# Minibinder design against endoribonuclease YbeY

The target is endoribonuclease YbeY from the Patescibacteria group.

Target sequence: MMIEINNRTYHKINLNLVKRLVNKFARAYKVEQKEISIAFIGDAEIKKLNRAYRQKDEPTDILSFAPLNNAESDVTGQAGEDNFLGELVIDYSQIKRQAGQFDHSARQEMIFILVHGLLHLVGYDDKTERGRKQMIKLGEKFIKKLKI

Starting binder: MEEILERKRGDKTARIRLEFDENGRVVDVEIDSNNARLAREAVKEALEKYLKDGLKKLPVKLVVNGKVREAVFEEVDPDLAYVLVMILLGLKQV

The two are predicted to dock like this:
């Protein structure tokens, strides 16, 4: 799978872990032919995105962005966007804080958050309680099989 | 006054032309590319580097493989350049 990673933070991100996780996920969900973009950004920048898209004026761990379906005109994607799975925008500082709060390693929390974002990109959502429970179950099942 | 930025990845190319006013503010952006993802990266880099102050209007023209999209963004916040890129490329938060 084509994976573009842009780390705009001072954090040392384990990029090999991210790539291996994403490739294993892509194989499991049969999206190996697609492309993905992953950006690591700081609290201030993700807070602005979270406000703009979710009306929450606070940092968040991850935001997921997927291409619009054919219900809306595609202006840019006729030649390129049909192979694009989407973009994940990640706040590693927030992940570290969450890991400390729940006695997780930062590595464990990163894996959990990344899998959650990937499930969103393949079309799962947590808008309902049933959807939320489904995503948790799928994420846990995938992580149990994960040898990275 | 203008600035040209280019990115290449194999046979994929993106070229960004920025036009500036007399105060050094970006007043026009034109993107020409054969790959939407590379165009996104180039636009993001350009806007983050050059969009320093709020703008009343920012015209943008995007050409990907001959398909043209034009938009005028209003009341542009320089810290939200990423949002502009997402809207331009037809991405939605999920």
């Amino acid at each position: 799978m084509m994976i573009e990673i842009n780390n705009r933070t001072y954090h040392k991100i384990n990029l090999n872990l991210v790539k291996r996780l994403v490739n294993k996920f892509a194989r499991a969900y049969k999206v190996e032919q697609k492309e993905i973009s992953i950006a690591f950004i700081g609290d201030a920048e993700i807070k602005k995105l979270n406000r703009a898209y979710r009306q929450k004026d606070e940092p968040t761990d991850i935001l997921s962005f997927a291409p619009l379906n054919n219900a809306e005109s595609d202006v840019t994607g006729q030649a390129g966007e049909d192979n694009f799975l989407g973009e994940l925008v990640i706040d590693y500082s927030q992940i570290k804080r969450q890991a400390g709060q729940f006695d997780h390693s930062a590595r464990q929390e990163m894996i959990f958050i990344l899998v959650h974002g990937l499930l969103h990109l393949v079309g799962y959502d947590d808008k309902t309680e049933r959807g939320r429970k489904q995503m948790i179950k799928l994420g846990e099942k995938f992580i149990k099989k994960l040898k990275i | 006054m203008e600035e040209i930025l280019e990115r290449k990845r194999g046979d994929k190319t993106a070229r960004i032309r920025l036009e500036f006013d007399e105060n050094g503010r970006v007043v026009d952006v034109e993107i020409d590319s054969n790959n939407a993802r590379l165009a996104r990266e180039a636009v993001k880099e350009a806007l983050e580097k050059y969009l320093k102050d709020g703008l009343k209007k920012l015209p943008v023209k995007l050409v990907v493989n001959g398909k043209v999209r034009e938009a005028v963004f209003e009341e542009v916040d320089p810290d939200l350049a990423y949002v502009l890129v997402m809207i331009l490329l037809g991405l939605k938060q999920v």

Every structure and binding outcome here is predicted, and none has been measured.

## 1. Ala36Pro and Glu48Arg

In the binder's first helix, Ala36 grazes target Thr76 and Glu48 forms a salt bridge with target Arg8. Computed binding for this mutant is about the same as for the starting design, which remains the parent sequence. Pro36 packs against Thr76, while Arg48 puts a positive charge beside Arg8. The two effects may cancel, or both may be small.

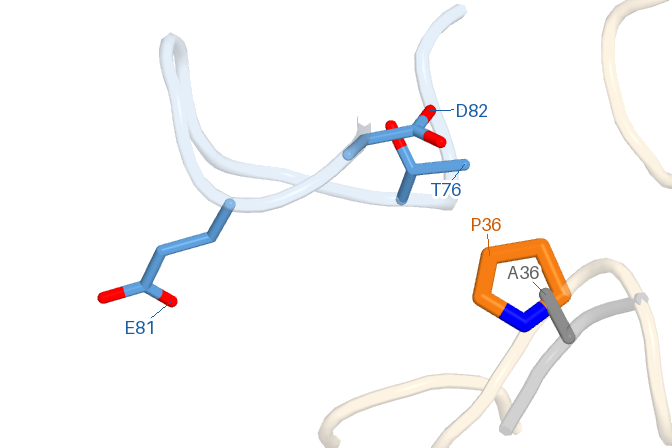
Ala36Pro near target Thr76, Glu81 and Asp82, with the old side chain gray, the new one orange and target residues blue. In every panel, a dashed line is a polar contact in that particular model; the text counts only contacts that most of the models share.

## 2. Tyr82His and Leu89Tyr

In the binder's second helix, Tyr82 rests against target Leu49 and Glu87, and Leu89 brushes target Thr76. The prediction places this mutant below the parent sequence, and it is dropped. No reliable binding pose emerges. Histidine may fill the tyrosine's site poorly, though Tyr89 could also be responsible.

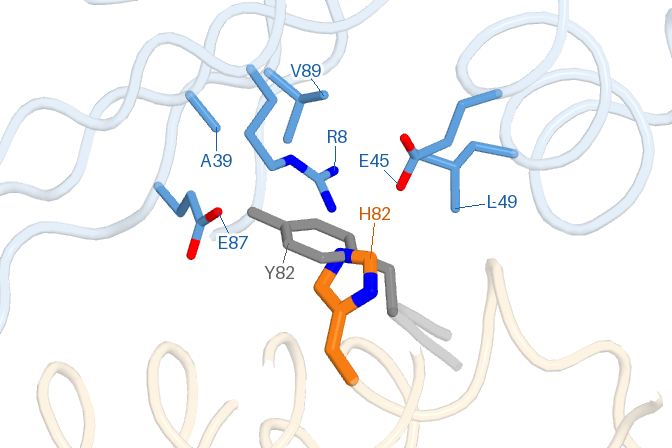
Tyr82His overlaid on the earlier design's pose, near target Leu49 and Glu87.

## 3. Tyr82Arg and Lys92Val

Binder Tyr82 changes together with Lys92, a tail residue that lies against target Leu68 and hydrogen-bonds to target Ala66, backbone to backbone. The result is a looser predicted binder than the parent sequence, so neither swap stays. Its placement is uncertain, but arginine plausibly suits the hydrophobic Leu49 less well than an aromatic ring does.

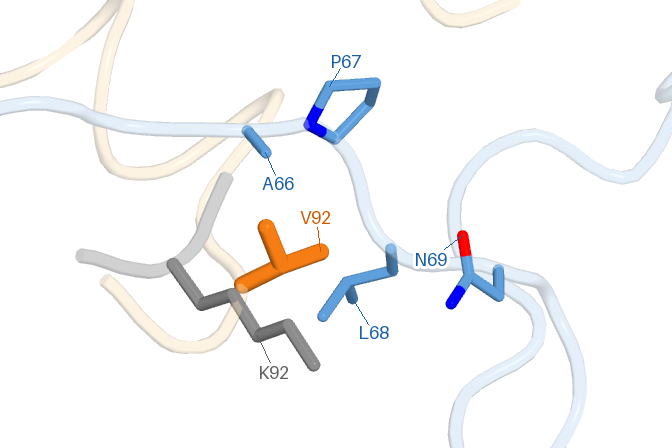
Lys92Val near target Ala66, Pro67 and Leu68.

## 4. Tyr82Arg and Leu89Lys

These swaps put positive charges in place of binder Tyr82, against target Leu49 and Glu87, and Leu89, near target Thr76. The mutant is expected to fall short of the parent sequence and is set aside. Again there is no dependable pose. Three losses share the removal of Tyr82, suggesting that it matters, although it never changes alone.

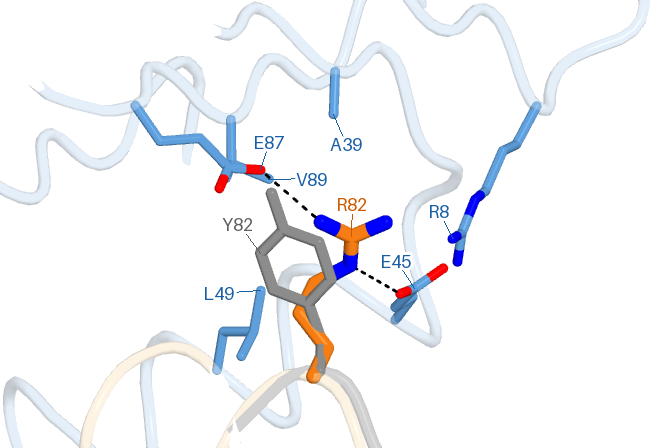
Tyr82Arg near target Arg8, Leu49 and Glu87.

## 5. Lys44Arg and Leu80Met

Binder Lys44, in the first helix, lightly touches target Asn6, Ala39 and Glu87. Leu80, in the second, packs against target Lys48. Computed binding is essentially unaltered, and the parent sequence stands. Arg44 approaches the like-charged target Arg8, and Met80 only skims Lys48. Elsewhere, binder Val83 leaves target Tyr53, while binder Lys67 and Leu91 meet target Val75 and Phe65, respectively, perhaps compensating.

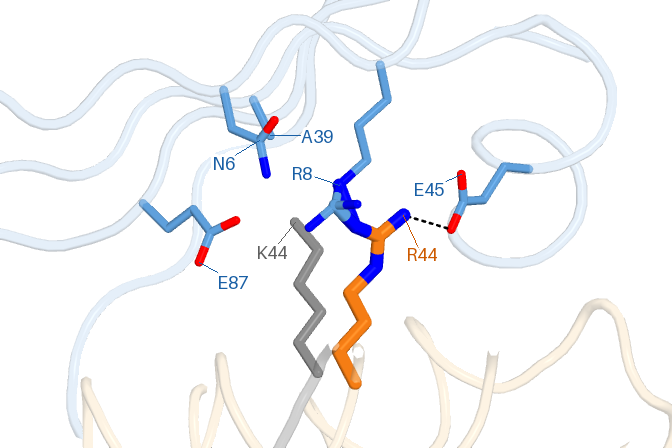
Lys44Arg near target Asn6, Arg8 and Glu87.

## 6. Glu48Asp and Leu91Tyr

Binder Glu48 pairs with target Arg8, and tail residue Leu91 sits against target Pro67 and Phe84. The model puts this mutant roughly level with the parent sequence, which is retained. The shorter Asp48 hardly reaches Arg8, and Tyr91 keeps the Phe84 contact. The salt bridge therefore seems dispensable.

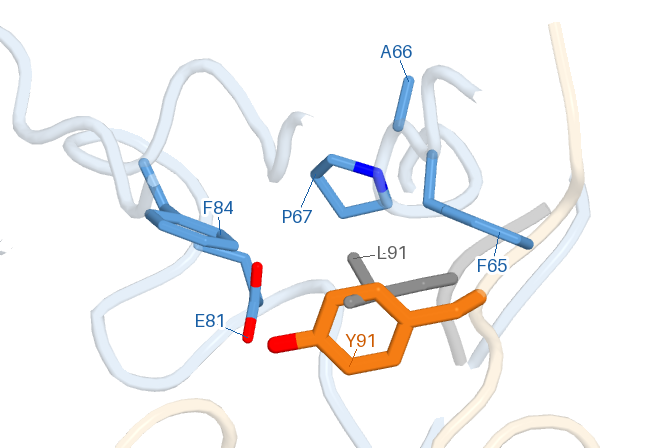
Leu91Tyr near target Phe65, Pro67 and Phe84.

## 7. Val64His and Arg69Met

These binder residues occupy successive strands, where Val64 has no consistent target contact and Arg69 leans on target Val75. This mutant is a weaker predicted binder than the parent sequence and is discarded. With no trustworthy pose, contacts cannot explain the loss. Replacing a strand-favoring valine might disturb the binder's own sheet.

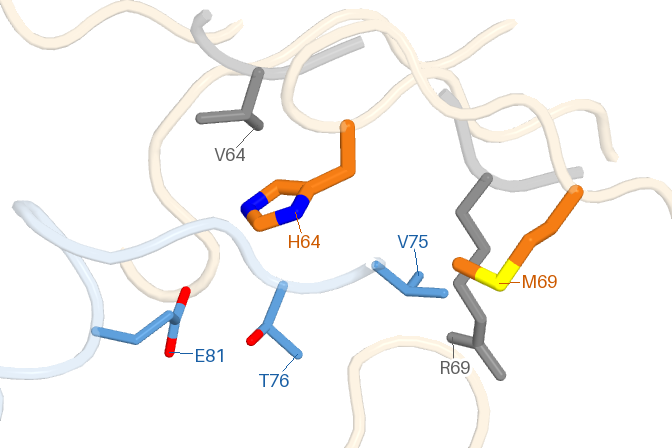
Val64His and Arg69Met near target Val75, Thr76 and Glu81.

## 8. Val64His and Lys92Ala

Binder Val64, without a stable target contact, changes alongside Lys92, which holds target Ala66 and Leu68. Given these swaps, binding is expected to weaken, so the parent sequence stays. The pose is unresolved. Alanine could keep the backbone hydrogen bond but offers Leu68 less surface, and His64 is also a suspect.

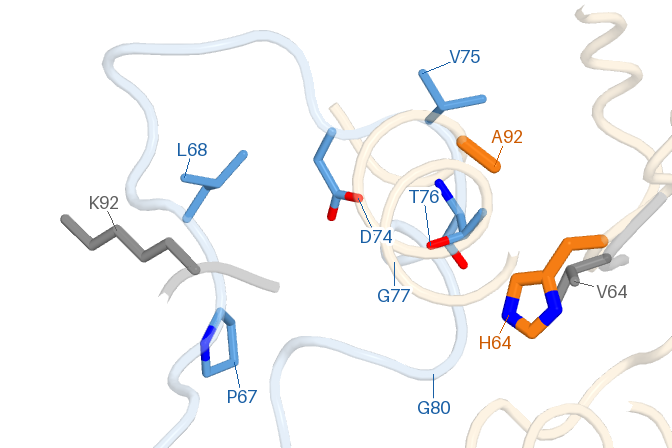
Lys92Ala and Val64His overlaid on the earlier design's pose, near target Leu68, Val75 and Thr76.

## 9. Glu41Phe and Lys92Leu

Binder Glu41, in the first helix, sits near the like-charged target Glu4, while Lys92 lies along target Ala66 and Leu68. Computed binding is weaker than for the parent sequence, and both swaps are dropped. No clear pose forms. Phenylalanine removes the repulsion but offers Glu4 no polar partner, and either swap could account for the loss.

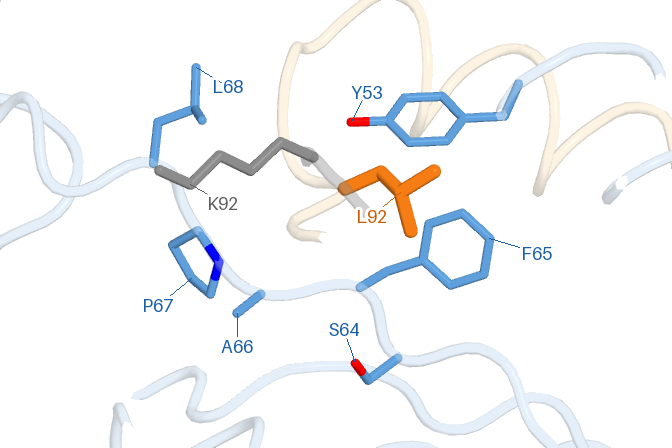
Lys92Leu near target Ala66, Pro67 and Leu68.

## 10. Ala36Pro and Glu41Lys

Binder Ala36 grazes target Thr76, and Glu41 faces the negative charge of target Glu4. The prediction places this mutant far above the parent sequence, and both swaps carry forward.

Lys41 forms a salt bridge with Glu4, and Pro36 packs against target Gln78 and Ala79. Binder Arg40 switches its salt bridge from target Glu87 to Glu35, and binder Lys44 gains a hydrogen bond to target Ser37. Turning repulsion into attraction is a likely explanation, since Pro36 brings no net gain in mutant 1, but neither swap is tested alone.

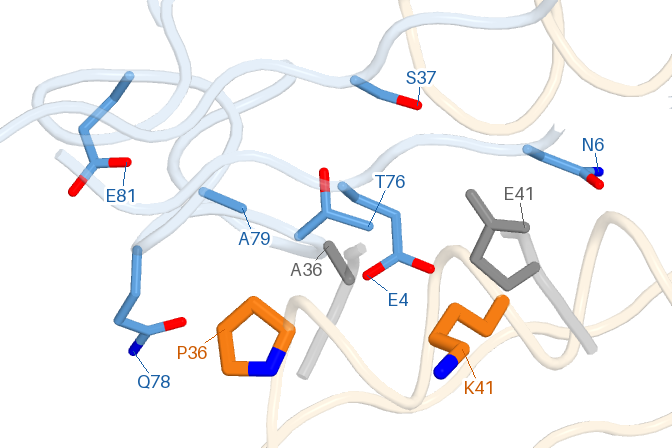
Ala36Pro and Glu41Lys near target Glu4, Gln78 and Ala79.

## 11. Lys44Glu and Leu91Tyr

Binder Lys44 now hydrogen-bonds to target Ser37 and pairs with target Glu87, while Leu91 contacts target Pro67 and Phe84. The resulting mutant is predicted to bind far more loosely than the parent sequence and is not kept.

The pose shifts. Glu44 pairs with target Arg8, Tyr91 moves to target Tyr53, Phe65 and Leu68, and binder Arg40 loses target Glu35 and Phe84. Tyr91 appears tolerated in mutant 6, on an earlier parent, so the charge reversal near Glu87 is the likelier cause.

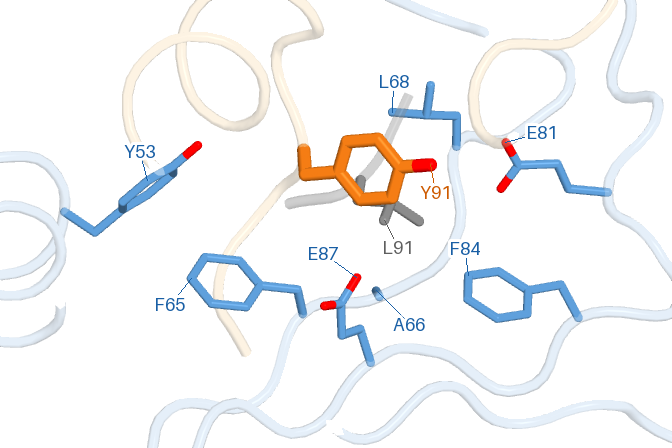
Leu91Tyr near target Tyr53, Phe65, Leu68 and Phe84.

## 12. Glu48Asn and Met86Ile

Binder Glu48 pairs with target Arg8, and Met86, in the second helix, packs against target Phe65 and Glu87. This mutant is expected to surpass the parent sequence, and it becomes the new parent.

Asn48 packs against Arg8 and makes a hydrogen bond involving the backbone. Ile86 lies against target Tyr53 and Phe65, aromatic neighbors that should suit a branched hydrophobic side chain. Binder Asp77 takes over from Asp79 in pairing with target Lys48, and binder Tyr82 reaches Arg8, although binder Gly90 loses its backbone bond to target Leu68. The gain cannot be assigned to either swap alone.

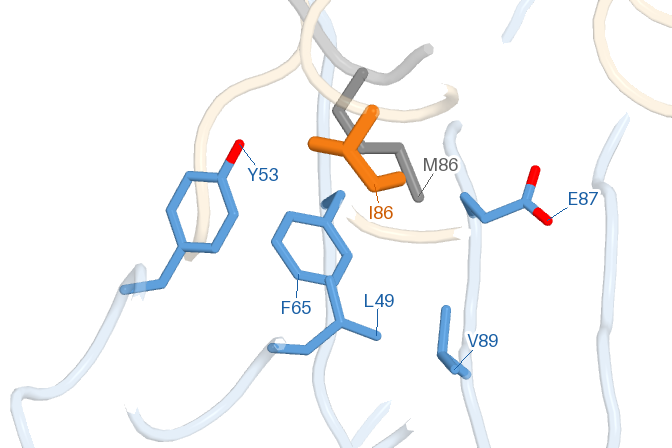
Met86Ile near target Leu49, Tyr53 and Phe65.

## 13. Arg37Met and Arg40Ile

In the binder's first helix, Arg37 pairs with target Glu4 and touches Met2 and Glu35. Arg40 pairs with target Glu35 and rests on Phe84. Computed binding is far weaker, so the parent sequence is kept. Both replacements touch Phe84, and Met37 spreads over target Glu4 and Glu35 through Ser37. However, both salt bridges vanish, and binder Asn48 releases target Arg8. Hydrophobic packing apparently cannot replace charge pairing on this acidic surface.

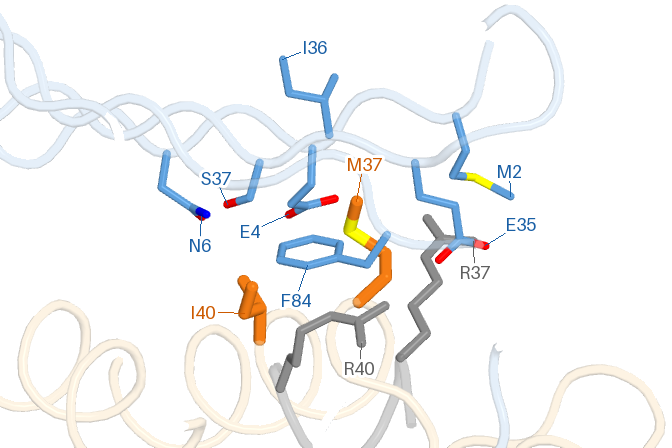
Arg37Met and Arg40Ile near target Glu4, Glu35 and Phe84.

## 14. Lys44Glu and Val64Ala

Binder Lys44 engages target Ser37 and Glu87, and Val64 now packs against target Thr76. The model places this mutant far below the parent sequence, and it is dropped. No credible pose appears. This second large loss with Glu44 fits repulsion from Glu87, though trimming Val64 may contribute.

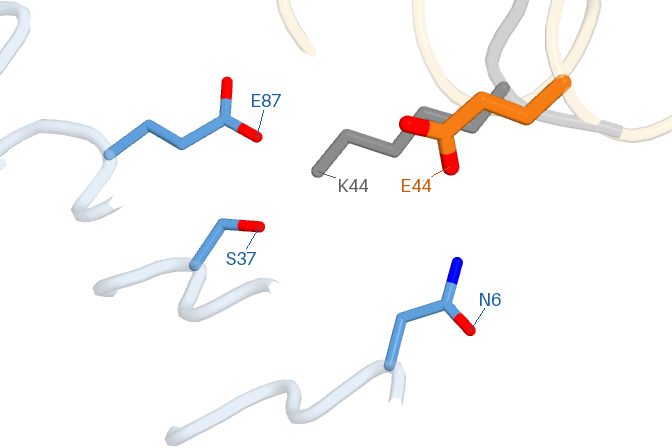
Lys44Glu near target Asn6, Ser37 and Glu87.

## 15. Leu89Phe and Lys92Leu

Binder Leu89 skims target Val75, and Lys92 retains its contacts with target Ala66 and Leu68. The mutant is a far looser predicted binder than the parent sequence and is discarded. Without a reliable pose, the cause is unclear. Every mutant altering either position loses ground, but always with a second swap present.

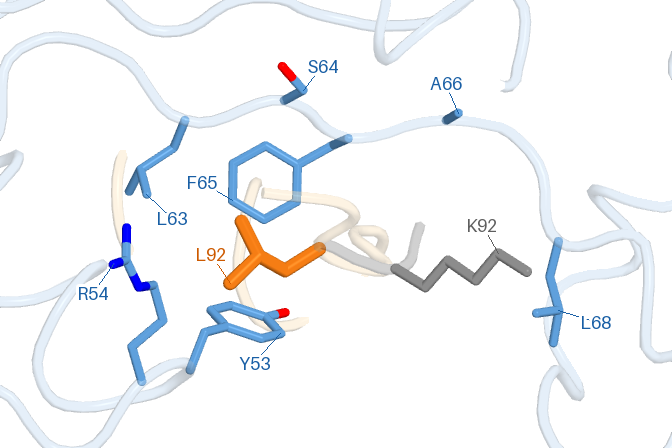
Lys92Leu near target Phe65, Ala66 and Leu68.

## Final design

The best design is mutant 12, carrying Ala36Pro, Glu41Lys, Glu48Asn and Met86Ile. It is predicted to bind far better than the starting design, with a confidently modelled interface.

Final sequence: MEEILERKRGDKTARIRLEFDENGRVVDVEIDSNNPRLARKAVKEALNKYLKDGLKKLPVKLVVNGKVREAVFEEVDPDLAYVLVIILLGLKQV

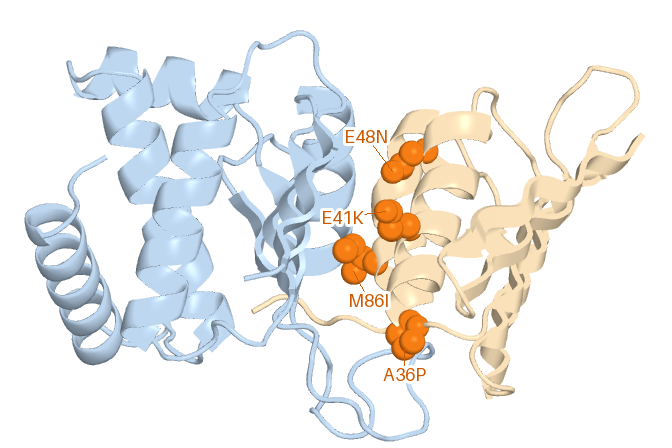
The final complex, with the target pale blue, the binder pale orange and side chains that differ from the start as orange spheres.

## What the target wants

The predictions favor a positively charged first helix. Binder Arg37, Arg40 and Lys44 pair with target Glu4, Glu35 and Glu87, respectively. Lys41 arrives with the largest gain, although its salt bridge is not evident in the final model. Position 48 needs no charge, and asparagine fits beside target Arg8.

On the second helix, the models favor an aromatic Tyr82, which packs against target Leu49 and hydrogen-bonds to Glu87, and hydrophobic Val83 and Ile86 against target Leu49, Ala52, Tyr53 and Phe65. In the tail, Leu91 supplies hydrophobic packing, while Lys92 and Val94 form backbone hydrogen bonds with target Ala66 and Ser64.

The predictions disfavor glutamate at binder position 44 and hydrophobic replacements for the Arg37 and Arg40 pair. They also argue for keeping Val64, Tyr82, Leu89 and Lys92, though that evidence comes entirely from paired swaps.